Substitutions in a nanobody designed against an HxlR-type protein

Our target is an HTH hxlR-type domain-containing protein from Bacillota: MYLNEFDATMKLIQGKWKIMILYELYESKTVRFNELQKYIEKISHKTLTNQLRELEQDQLIQRKIFKEVPPHVEYSLTESGQSMIPVLDVICNWGLEHISHDKIQRLLCNEE

Our starting binder is this nanobody: QVQLVESGGGMVQPGGSLRLSCAASGFTVRYHRMHWVRRAPGKGPEWVSTIKPFRGRKSYADSVEGRFTISRDNAKNTLYLQMNSLKPEDTALYYCAKEILDPGSSEIDYWGQGTQVTVSS

Residues are numbered sequentially along each chain, without an antibody numbering scheme. Every structure and outcome here reflects a computed view of the interface, and none comes from an experiment.

The site offers a helical packing surface made of Tyr23, Tyr26, Ile85 and Pro86. Around it lie the acidic Glu24, Glu27 and Asp89, a tail ending in Glu111 and Glu112, a loop carrying Lys29, and neighbouring strands. The nanobody's CDR1 and CDR2 loops meet the helices and tail, while CDR3 sits by target Lys29. We compare each variant with the best design so far, which we call the parent sequence.

1. We begin in CDR3 with Leu101→Tyr, which is predicted to be harmless, with no real gain. The leucine only grazes target Tyr26, Lys29 and Gln82, whereas the larger ring rests against them, and binder Pro53 gains contact with target Glu27. Added contact evidently need not improve a design, and we keep the starting sequence.

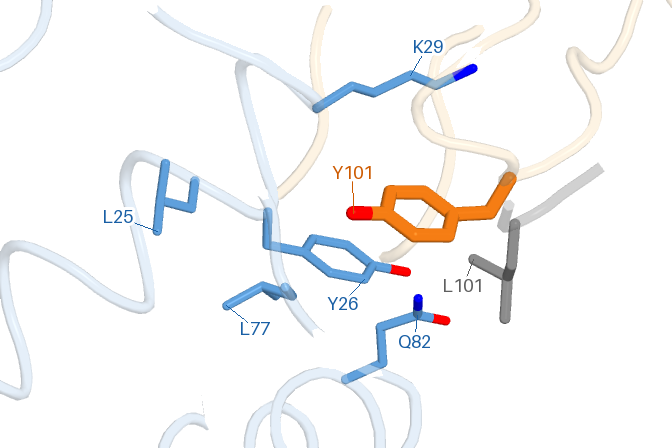
Leu101→Tyr beside target Tyr26, Lys29 and Gln82, with the old side chain gray, the new one orange and target residues blue. Throughout, dashed lines are the polar contacts of just the one model drawn; the discussion ignores those that don't recur across predictions.

2. Pro53→Ile in CDR2, together with Leu101→Gln, is predicted to be helpful. Ile53 keeps proline's packing on target Tyr26 and adds packing and a backbone hydrogen bond to Glu27. Gln101 lies against Tyr26 and hydrogen bonds to its backbone, which a leucine side chain cannot do. Meanwhile binder Arg33 replaces Arg55 in a salt bridge with target Glu27. Either substitution could supply the gain, and both enter the parent sequence.

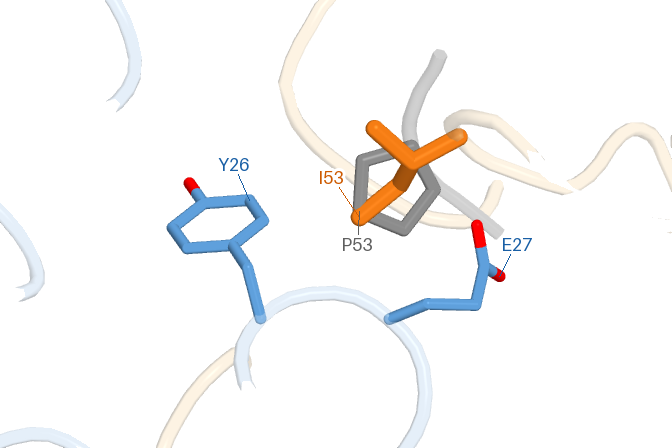
Pro53→Ile with target Tyr26 and Glu27.

3. In CDR1, Tyr31→Lys is predicted to be very harmful. The tyrosine packs against target Tyr26, Pro86 and Asp89 and hydrogen bonds to Asp89; with lysine, no reliable complex emerges. Although lysine could in principle pair with that aspartate, a flexible charged chain seems a poor replacement for the broad ring.

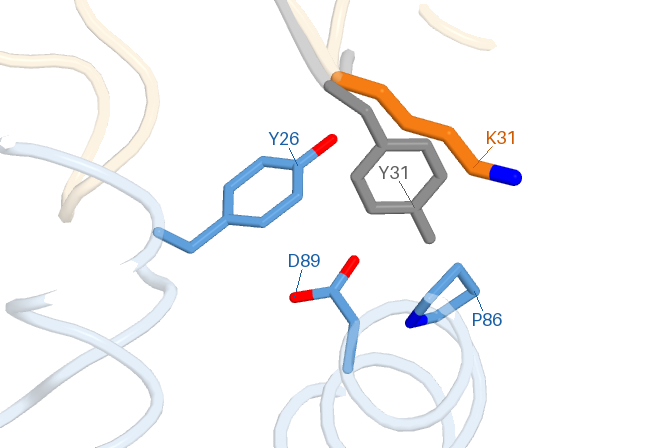
Tyr31→Lys overlaid on the parent's pose, near target Tyr26, Pro86 and Asp89.

4. Next come Arg30→Tyr in CDR1 and Phe54→Lys in CDR2, a pair predicted to be severely harmful. In the parent, Arg30 forms salt bridges with target Asp89 and Glu111, and Phe54 nestles against Tyr23, Tyr26 and Ile85. The variant cannot be placed with confidence. Losing the charge pairing or putting a charge on a hydrophobic patch could each be responsible.

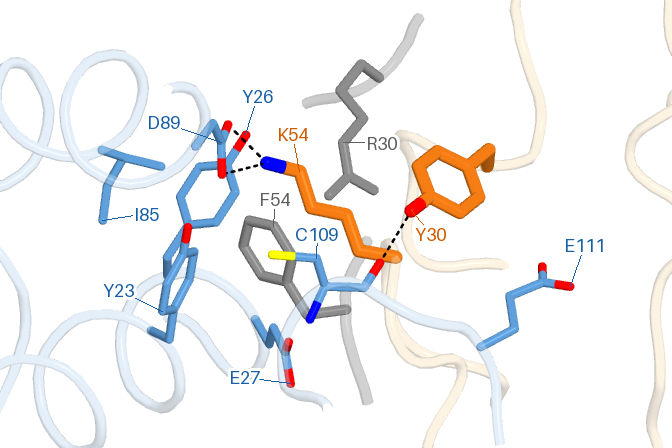
Phe54→Lys and Arg30→Tyr among target Tyr23, Tyr26, Ile85, Asp89 and Glu111.

5. Combining Phe54→Leu with Gln101→Leu is predicted to be harmful. Leu54 still covers target Tyr23, Tyr26 and Ile85, and Leu101 still touches Tyr26. However, the hydrogen bond from position 101 to the Tyr26 backbone disappears, as do the backbone bonds from binder positions 53 and 54 to Glu27. These polar losses may explain the decline, though we cannot separate the substitutions.

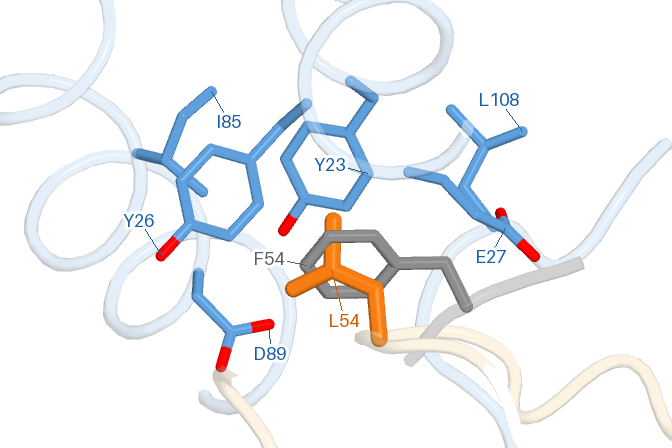
Phe54→Leu with target Tyr23, Tyr26, Glu27 and Ile85.

6. Arg33→Glu in CDR1 and Phe54→Trp are together predicted to be very harmful. Arg33 engages both the backbone and the carboxylate of target Glu27, so glutamate would bring acid next to acid. Tryptophan may also crowd the patch that phenylalanine occupies. With no dependable pose for the variant, both remain inferences.

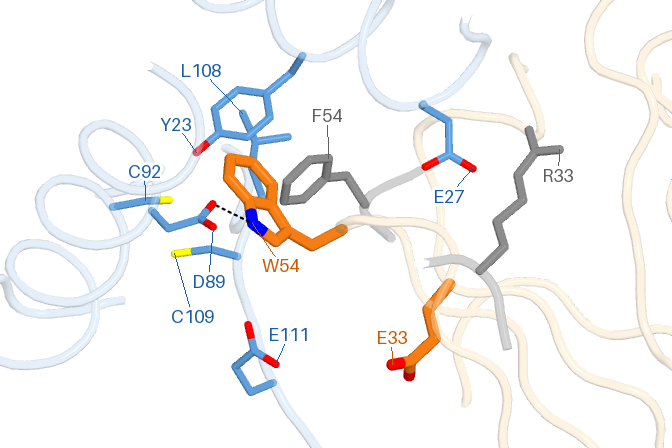
Phe54→Trp and Arg33→Glu with target Tyr23, Glu27 and Asp89.

7. For Arg30→Pro with Arg55→Pro in CDR2, the predicted effect is strongly harmful. No convincing complex is modelled. Proline cannot replace Arg30's salt bridges to target Asp89 and Glu111, and it may distort either loop. Arg55 has no consistent target partner in this parent sequence, so its share is hard to judge from contacts.

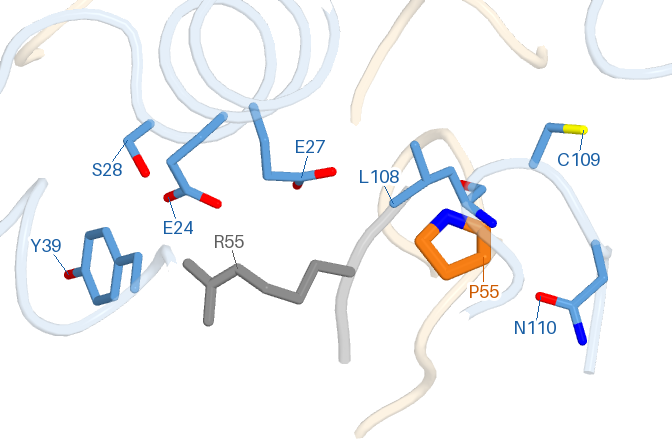
Arg55→Pro overlaid on the parent's pose, near target Glu24, Glu27 and Leu108.

8. We now pair Arg57→Asn in CDR2 with Ser105→Asp in CDR3, and this is predicted to be very harmful. Arg57 holds no lasting contact in the parent, while the Ser105 backbone hydrogen bonds to target Lys29. The variant's placement is uncertain. Both substitutions make the binder more negative, which plausibly suits this largely acidic site poorly.

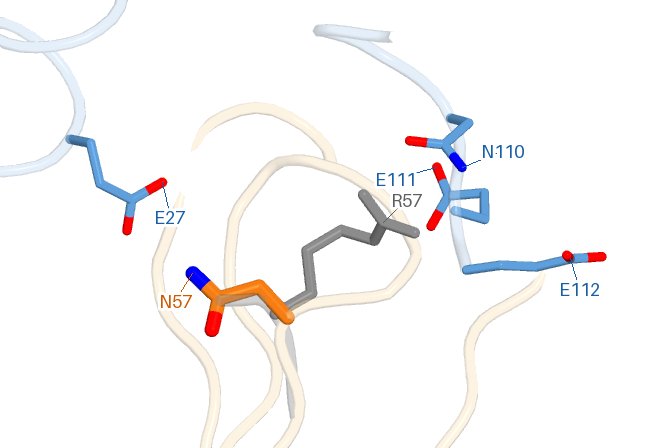
Arg57→Asn overlaid on the parent's pose, near target Glu27, Glu111 and Glu112.

9. Phe54→Leu alongside Arg55→Thr is predicted to be severely harmful. The pair shrinks the side chain facing target Tyr23, Tyr26 and Ile85 and removes the adjacent positive charge, leaving no trustworthy pose. This variant alone cannot tell us which matters more.

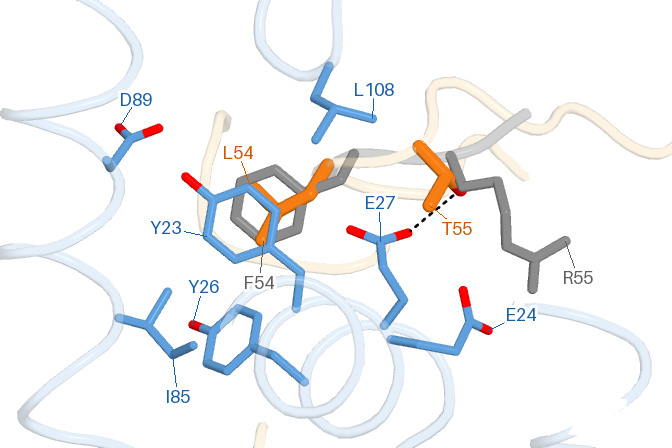
Phe54→Leu and Arg55→Thr with target Tyr23, Glu24, Tyr26, Glu27 and Ile85.

10. With Tyr31→Val and Arg55→Trp, the change is predicted to be highly harmful. The binder finds no well-defined position. Valine lacks the reach and hydroxyl that Tyr31 offers target Pro86 and Asp89, and tryptophan trades charge for bulk near the target's acids. Either could contribute.

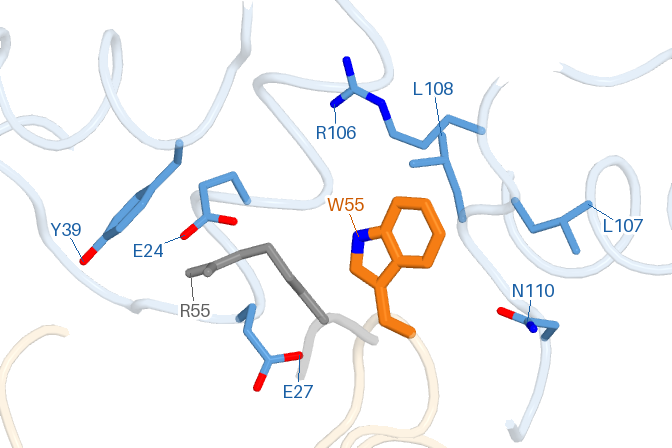
Arg55→Trp overlaid on the parent's pose, near target Glu24, Glu27, Tyr39 and Leu108.

11. Phe54→Leu with Gln101→Gly is predicted to be very harmful. Glycine has no side chain to reproduce glutamine's packing and hydrogen bond at target Tyr26, and it may loosen CDR3. We have no reliable complex to inspect, and the smaller side chain at position 54 may share the blame.

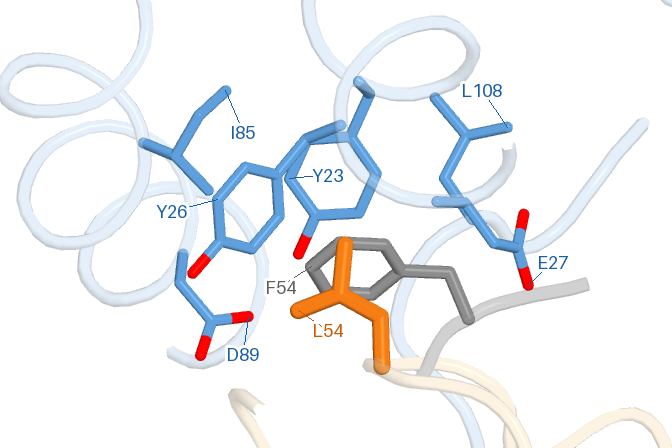
Phe54→Leu near target Tyr23, Tyr26, Ile85 and Asp89.

12. Arg55→Thr on its own is predicted to be severely harmful. Arg55 has no persistent contact in the parent, yet without it the binder cannot be confidently placed, so the contacts do not explain this. Perhaps its charge provides a broader attraction to the acidic site. This substitution alone would be enough to account for variant 9.

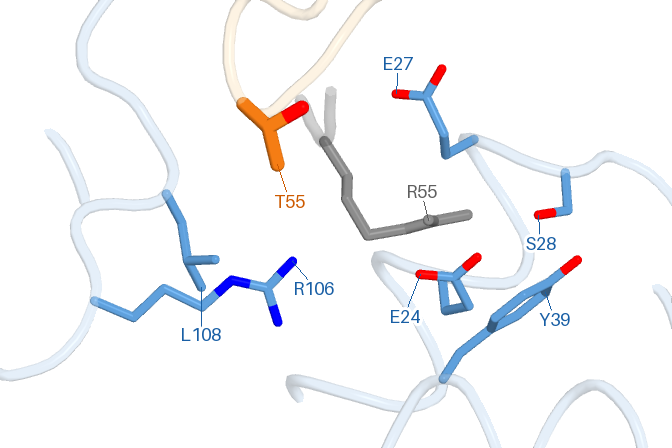
Arg55→Thr with target Glu24, Glu27, Tyr39 and Leu108.

13. Phe54→Tyr is predicted to be harmful. The ring keeps its packing against target Tyr23 and Ile85, and the backbone still bonds to Glu27, but contact with Tyr26 is lost. Binder framework Arg72 gains packing on target Glu111. The added hydroxyl may shift the ring on a patch better suited to a nonpolar side chain.

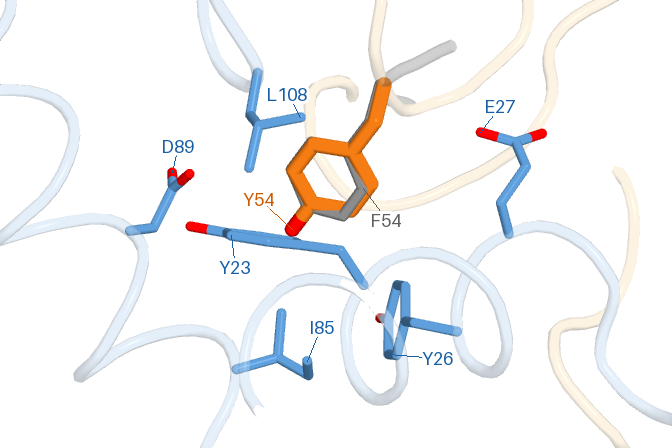
Phe54→Tyr with target Tyr23, Tyr26, Glu27 and Ile85.

14. Back in CDR3, Gly104→Tyr is predicted to be helpful. Glycine merely brushes target Lys29 and Thr30. Tyrosine packs against Thr30 and Lys64 and hydrogen bonds to Gln62 and Ser76, extending the interface onto the target's strands. A ring with a polar tip appears well matched to this surface. Here we can credit a single substitution, and it joins the parent sequence.

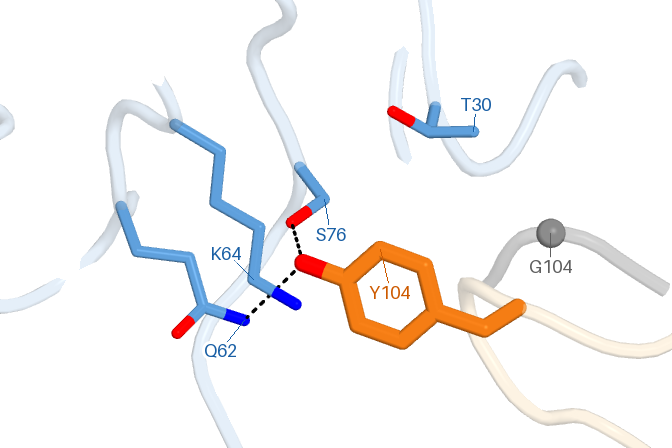
Gly104→Tyr with target Thr30, Gln62, Lys64 and Ser76.

15. Ile53→Pro together with Phe54→Leu is predicted to be helpful. Proline keeps contact with target Tyr26 but gives up Glu27. Leu54 retains Tyr23, Tyr26 and Ile85, and packs against Glu27 in place of a backbone hydrogen bond. Binder Arg55 takes over the Glu27 salt bridge from Arg33 and reaches target Leu108. Since Leu54 appears in harmful variants beside Ile53, its value may depend on its neighbours, though those variants differ elsewhere too. Both substitutions are carried forward.

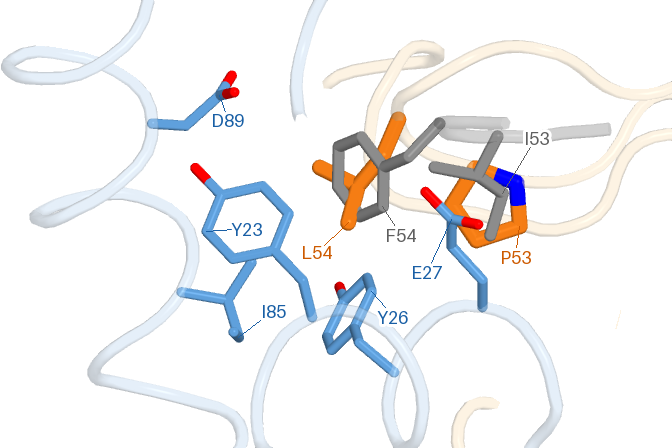
Phe54→Leu and Ile53→Pro with target Tyr23, Tyr26, Glu27 and Ile85.

16. Pro53→Ala, with Asp109→Ala in CDR3, is predicted to be very harmful. The binder adopts a different pose, in which position 53 meets target Tyr39 instead of Tyr26. Binder position 109 has no stable target contact before or after. Either original residue may help hold its loop in shape.

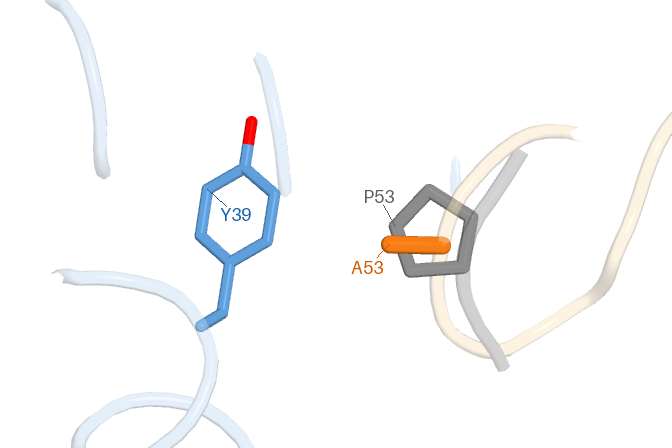
Pro53→Ala beside target Tyr39, with the parent overlaid on the variant's pose.

17. The CDR3 pair Pro103→Thr and Ser105→Thr is predicted to be strongly harmful. Thr103 keeps proline's contact with target Ser76 but loses Lys29, while position 105 retains its backbone bond to Lys29. Binder Tyr104 slips off target Thr30, and binder Gln101 moves its hydrogen bond from Gln82 to the Tyr26 backbone. These modest shifts only partly explain so large a drop; altered loop geometry may contribute.

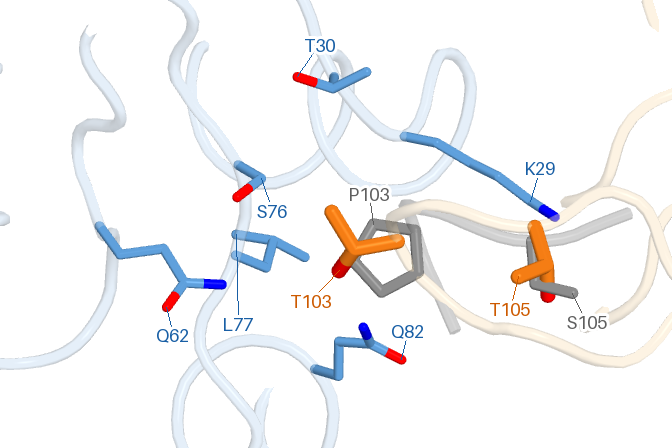
Pro103→Thr and Ser105→Thr with target Lys29, Thr30, Ser76 and Gln82.

18. Gln101→Leu plus Pro103→Tyr is predicted to be severely harmful. In the parent, Gln101 hydrogen bonds to target Gln82, and Pro103 fits against Lys29 and Ser76. The variant yields no credible pose. Leucine cannot make that bond, and tyrosine may be too bulky for proline's place.

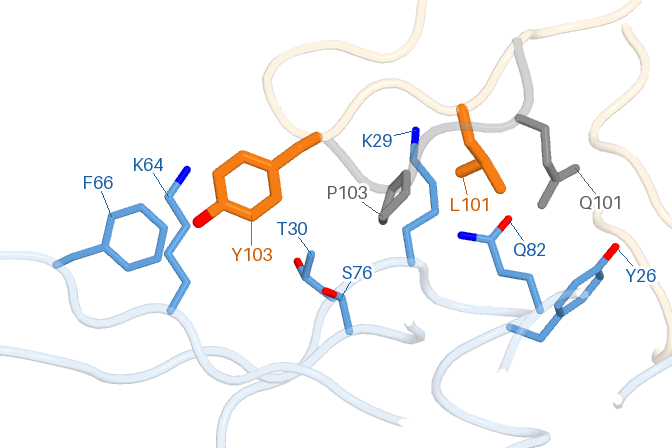
Pro103→Tyr and Gln101→Leu overlaid on the parent's pose, near target Tyr26, Lys29, Ser76 and Gln82.

The best design in this series is variant 15: QVQLVESGGGMVQPGGSLRLSCAASGFTVRYHRMHWVRRAPGKGPEWVSTIKPLRGRKSYADSVEGRFTISRDNAKNTLYLQMNSLKPEDTALYYCAKEIQDPYSSEIDYWGQGTQVTVSS

It differs from the start by Phe54→Leu, Leu101→Gln and Gly104→Tyr, with position 53 back at proline. It ranks far above the starting design, and its interface is predicted with confidence.

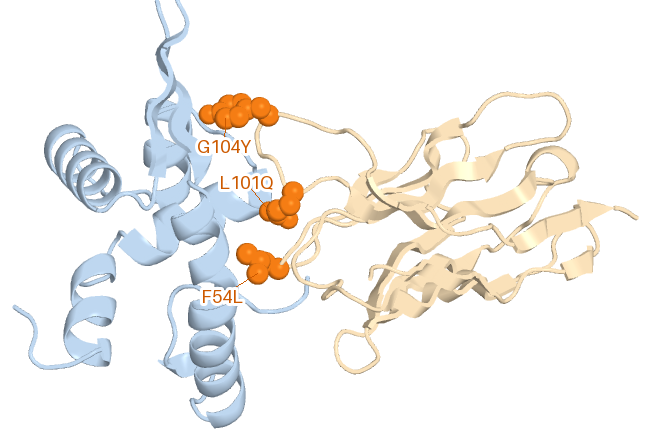
The whole final complex, with the target pale blue, the binder pale orange and side chains that differ from the start as orange spheres.

So what does this target want from a binder? On the helices, the predictions favor binder Tyr31 against target Tyr26, Pro86 and Asp89, and a nonpolar side chain at position 54 against Tyr23, Tyr26 and Ile85, in the best design a leucine following Pro53. Around that core they favor positive charge: binder Arg30, Arg55 and Arg57 pair with the target's acids, and Arg33 bonds to the Glu27 backbone, although only Arg55 is tested alone. In CDR3 they favor Tyr104 reaching the strands, in a loop that keeps polar Gln101 by target Gln82 and compact Pro103 by Lys29.

The predictions argue against lysine at position 31, a hydroxyl on the ring at 54, and removing the arginine at 55, even when it looks idle. Less directly, the paired substitutions warn against making the binder more acidic or replacing the prolines at 53 and 103 in the final design.